Q: What is the target?

A: AsIV-cont00015-ORF1 from Apophua simplicipes ichnovirus, possibly just one domain of it. The binder is a 117-residue nanobody. All structures and changes in binding here are computed, not measured.

Q: These are the starting sequences, numbered sequentially along each chain.

Target: MYCVVDVLGFKQSGKEFVLKEFAMVTIDVKTVKHLEFVVKPPYPFNSLLKEYQYINSRLTRNVHGISWDSGTIPYEESKLYIRELLKKVHTIYVRGSEKRVWLRSLLNFSVQVVDLKKLECPSARELKKVSELHMCI

Nanobody: EVQLVESGGGLVQPGGSLRLSCVGSGRGVGLYSMGWYRQAPGQEPEFLARIYWDGIPIYADSVKGRFTISRDLAKSTVYLQMDYLKPEDTAVYYCNARNDTTFEEAWGQGTQVTVSS

Where is the site?

A: It spans the target's helical Glu77, Leu80, Tyr81, Glu84 and Leu85, and its loop residues Lys40, Thr72, Ile73 and Pro74. The nanobody's CDR2 lies along the helix, CDR3 reaches the loop, and framework residues Tyr37 and Phe47 meet target Glu77.

Q: Tighter or looser predicted binding after R50P?

A: Much looser. Arg50, in CDR2, forms a salt bridge with target Glu77, and the proline mutant cannot be placed with confidence. Proline removes the charge and restricts the backbone, and either could be responsible.

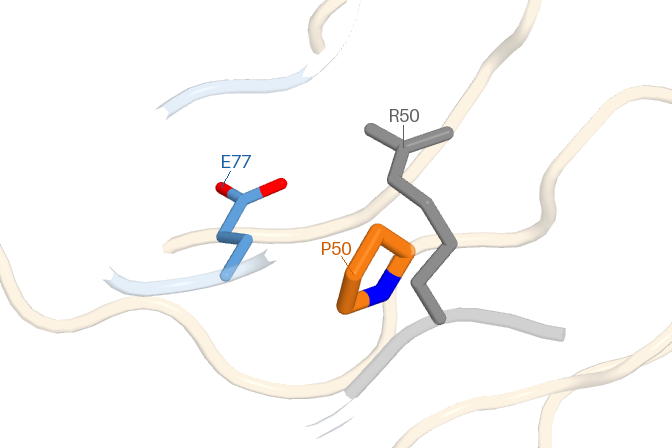
R50P near target Glu77, with the old side chain gray, the new one orange and target residues blue. The close-ups each come from a single predicted structure, whose polar contacts are dashed; only those that persist from model to model count as bonds in the text.

Q: Does the D54Q mutant show enhanced predicted affinity over the running best, the starting design?

A: No, comparable. Asp54, in CDR2, hydrogen-bonds to target Tyr81 and packs against it. Glutamine keeps the bond, suggesting that a neutral polar group serves too. The packing goes, as does binder Tyr52's hydrogen bond to Glu77. Asp54 stays.

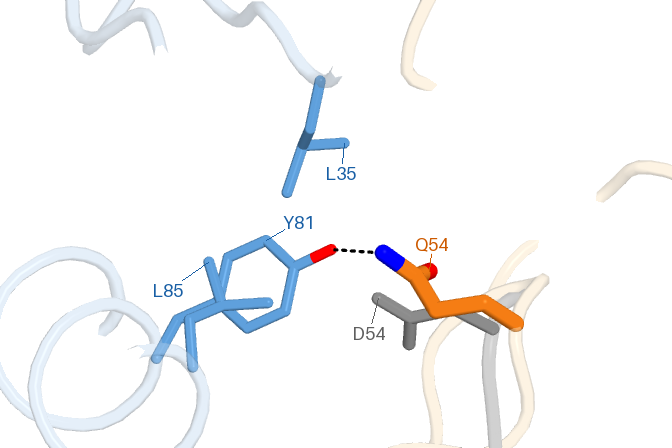
D54Q with target Leu35, Tyr81 and Leu85.

Q: Is Y52R expected to make the nanobody bind better?

A: No, far worse. Tyr52, in CDR2, rests against target Ile73 and Tyr81 and hydrogen-bonds to Glu77. Arginine yields no reliable complex. Although Glu77 is acidic, a flexible cation seems a poor substitute for a ring beside these nonpolar surfaces.

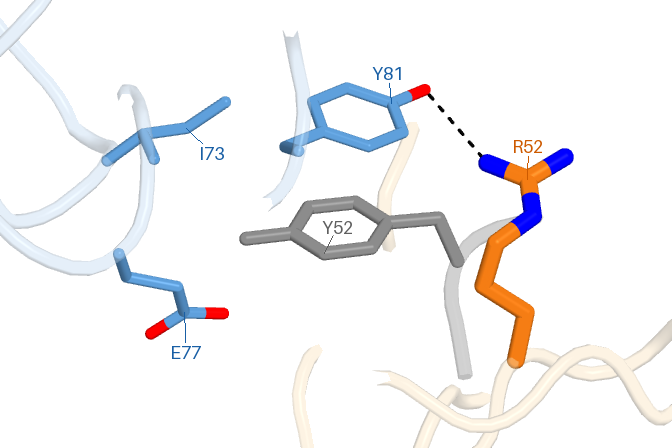
Y52R with target Ile73, Glu77 and Tyr81.

Q: Any predicted binding benefit from W53M?

A: Yes, and it joins the running best. Trp53, in CDR2, only grazes target Leu35 and Tyr81, and the slimmer methionine makes no lasting contact. The contacts don't explain the gain.

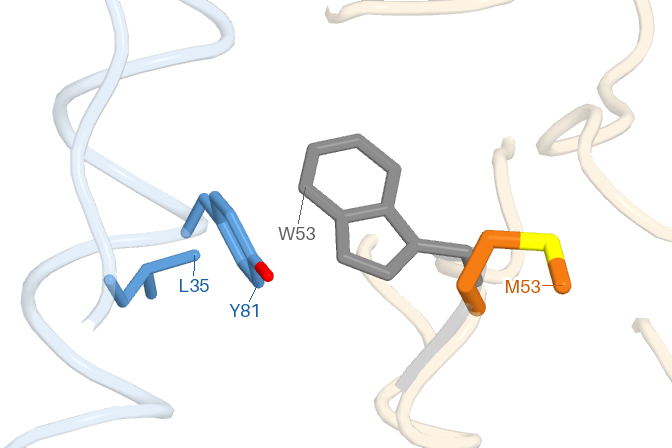
W53M with target Leu35 and Tyr81.

Q: Is modelled binding lower or higher after F103W?

A: Essentially the same. Phe103, in CDR3, leans on target Thr72, and the larger tryptophan also covers Ser70 and Gly71. Extra coverage of this small, polar stretch apparently adds little, so Phe103 stays.

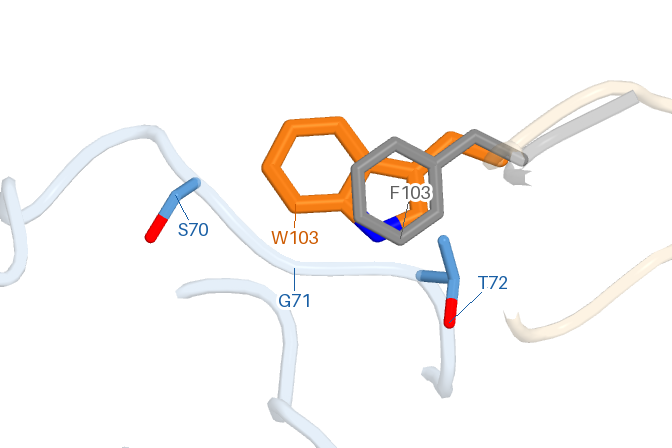
F103W with target Ser70, Gly71 and Thr72.

Q: Tighter or looser predicted binding after Y52Q?

A: Looser. Glutamine still lies against target Tyr81 but loses the tyrosine's hydrogen bond to Glu77. It probably lacks the reach and rigidity to serve both residues.

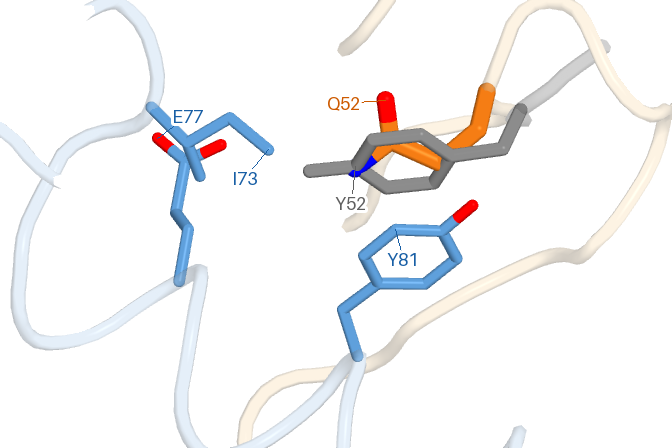
Y52Q with target Ile73, Glu77 and Tyr81.

Q: Does R98L enhance computed affinity over the running best?

A: No, it is greatly diminished. Arg98, in CDR3, lies on target Pro74 and forms a salt bridge with Glu77. With leucine, no dependable pose emerges. Leucine offers a nonpolar surface but cannot pair with a carboxylate, so the charge likely matters.

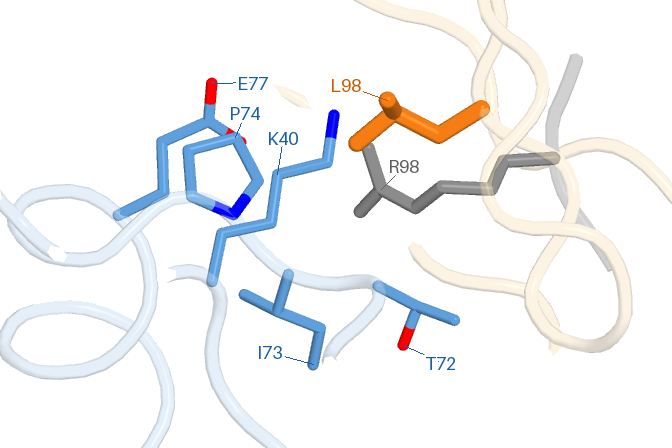
R98L with target Lys40, Thr72, Ile73, Pro74 and Glu77.

Q: Is D54S/I56R expected to improve binding?

A: No, it binds far worse in the prediction. Asp54 bonds to target Tyr81, while Ile56, also in CDR2, nestles against Tyr81, Glu84 and Leu85. The mutant's placement is uncertain. Serine may be too short, or arginine may disrupt a largely nonpolar patch, but the effects cannot be separated.

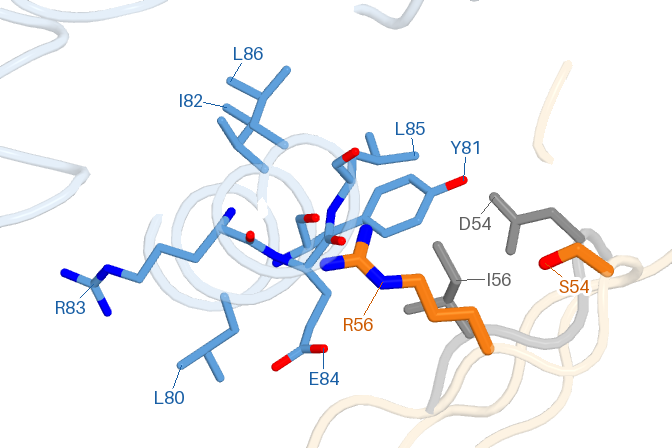
D54S/I56R laid onto the earlier design's pose, with target residues Leu80 through Leu86.

Q: Any predicted benefit from P57A/T101R?

A: Yes, and both edits are carried forward. CDR2 position 57 just brushes target Glu84 as proline or alanine, and CDR3 position 101 has no stable contact as threonine or arginine. The contacts offer no explanation, and neither edit can be credited alone.

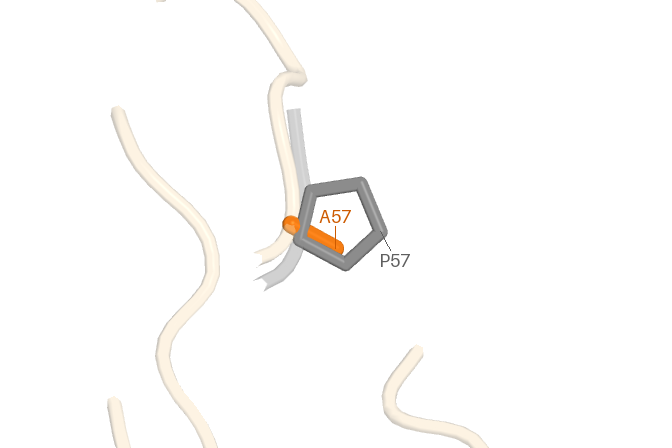
P57A, with no target residue close enough to be drawn.

Q: Is modelled binding lower or higher after Y59S/F103L?

A: Neither, really. CDR2 position 59 skims target Leu80 either way. Leucine at 103 keeps Thr72 but gives up Gly71, and binder Ile56 slips off Leu85. Both rings look dispensable, though the running best is unchanged.

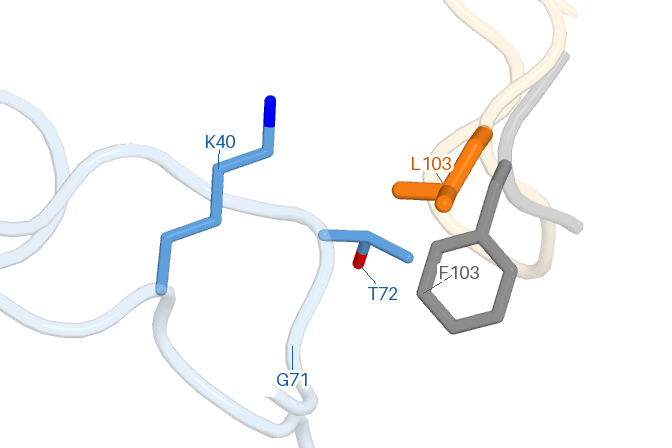
F103L with target Lys40, Gly71 and Thr72.

Q: Tighter or looser predicted binding after Y52G?

A: Looser. In the running best, Tyr52 packs against target Tyr81, whereas glycine holds no contact. Binder Asp54 also loses its packing on Tyr81, Asp100 its backbone hydrogen bond to Thr72, and Phe103 its contact with Gly71. The ring may steady the surrounding interface.

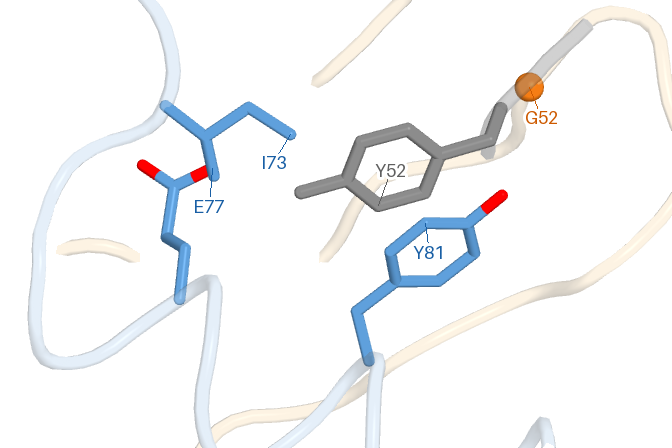
Y52G with target Ile73, Glu77 and Tyr81.

Q: Does I56V show enhanced predicted affinity?

A: No, comparable. Valine, a carbon shorter, keeps target Tyr81 and Glu84 but no longer reaches Leu85. That contact seems expendable, and Ile56 stays.

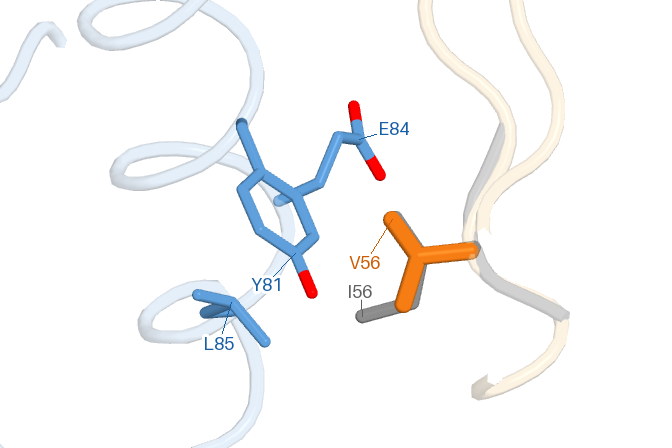
I56V with target Tyr81, Glu84 and Leu85.

Q: Is T102Q/F103G expected to bind better?

A: Yes, binding goes up, and this becomes the running best. In CDR3, Thr102 has no steady contact, while glutamine grazes target Thr72. Glycine at 103 trades the ring's packing on Gly71 and Thr72 for a faint touch of Thr72, and binder Arg98 leaves Pro74. These contacts don't account for the gain, which belongs to the pair.

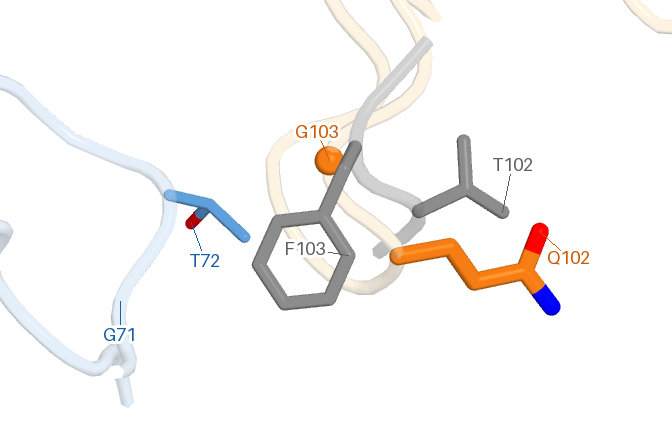
T102Q/F103G with target Gly71 and Thr72.

Q: Any predicted benefit from I56F/G103D?

A: None, it is a large liability. Phenylalanine at 56 keeps target Glu84 and Leu85 but loses Tyr81. Aspartate at 103 lightly touches Lys40, Gly71 and Thr72, with no salt bridge. The ring may fit poorly, or the charge may be unwelcome; either edit could be the cause.

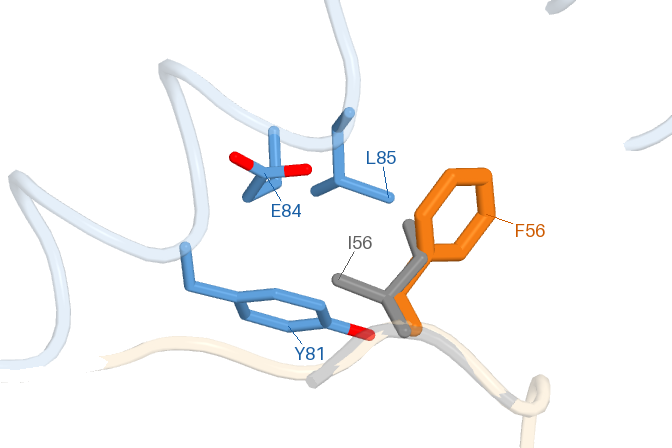
I56F with target Tyr81, Glu84 and Leu85.

Q: Is modelled binding lower or higher after R50Y/Y59H?

A: Lower. Tyrosine at 50 hardly reaches target Glu77, so the salt bridge disappears, while histidine at 59 still only skims Leu80. Binder Tyr52 loses its hydrogen bond to Glu77, and Asp100 swaps its backbone bond to Thr72 for another hydrogen bond there. New packing, of binder Phe47 on Leu80 and Arg98 on Pro74, does not compensate. The lost salt bridge is the likeliest cause, though it isn't isolated.

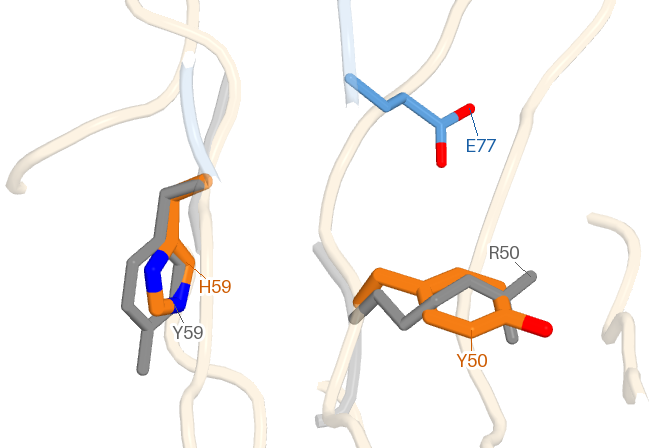
R50Y/Y59H with target Glu77.

Q: Which design is best overall?

A: The one carrying W53M/P57A/T101R/T102Q/F103G, predicted to bind far better than the start, with a confidently modelled interface.

Final nanobody: EVQLVESGGGLVQPGGSLRLSCVGSGRGVGLYSMGWYRQAPGQEPEFLARIYMDGIAIYADSVKGRFTISRDLAKSTVYLQMDYLKPEDTAVYYCNARNDRQGEEAWGQGTQVTVSS

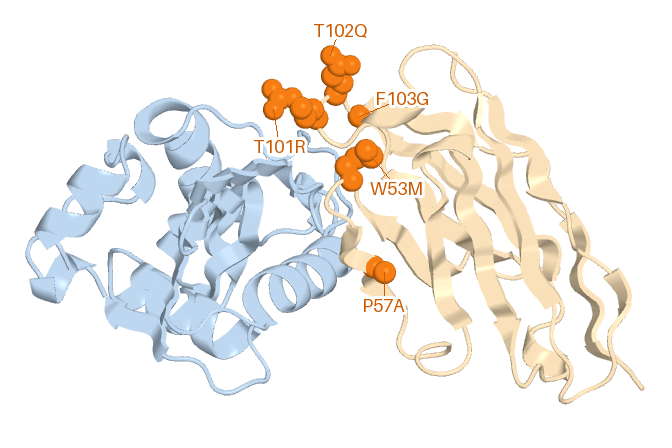
The whole final complex, target pale blue and binder pale orange, with side chains that differ from the start as orange spheres.

Q: What does this target want from a binder?

A: The predictions favor arginines at binder positions 50 and 98, paired with target Glu77, and tyrosine at 52, spanning Glu77 and Tyr81. They favor a hydrogen-bonding aspartate or glutamine at 54 for Tyr81, and isoleucine or valine at 56 against the helix. Binder Phe47 and Ile58 add helix packing and Asp100 holds the loop at Thr72 and Ile73, though these go untested.

The predicted gains come at the margins, where positions 53 and 103 need no bulky ring. The predictions argue against replacing either arginine or Tyr52 and, less certainly because those edits come in pairs, against large or charged side chains at 56.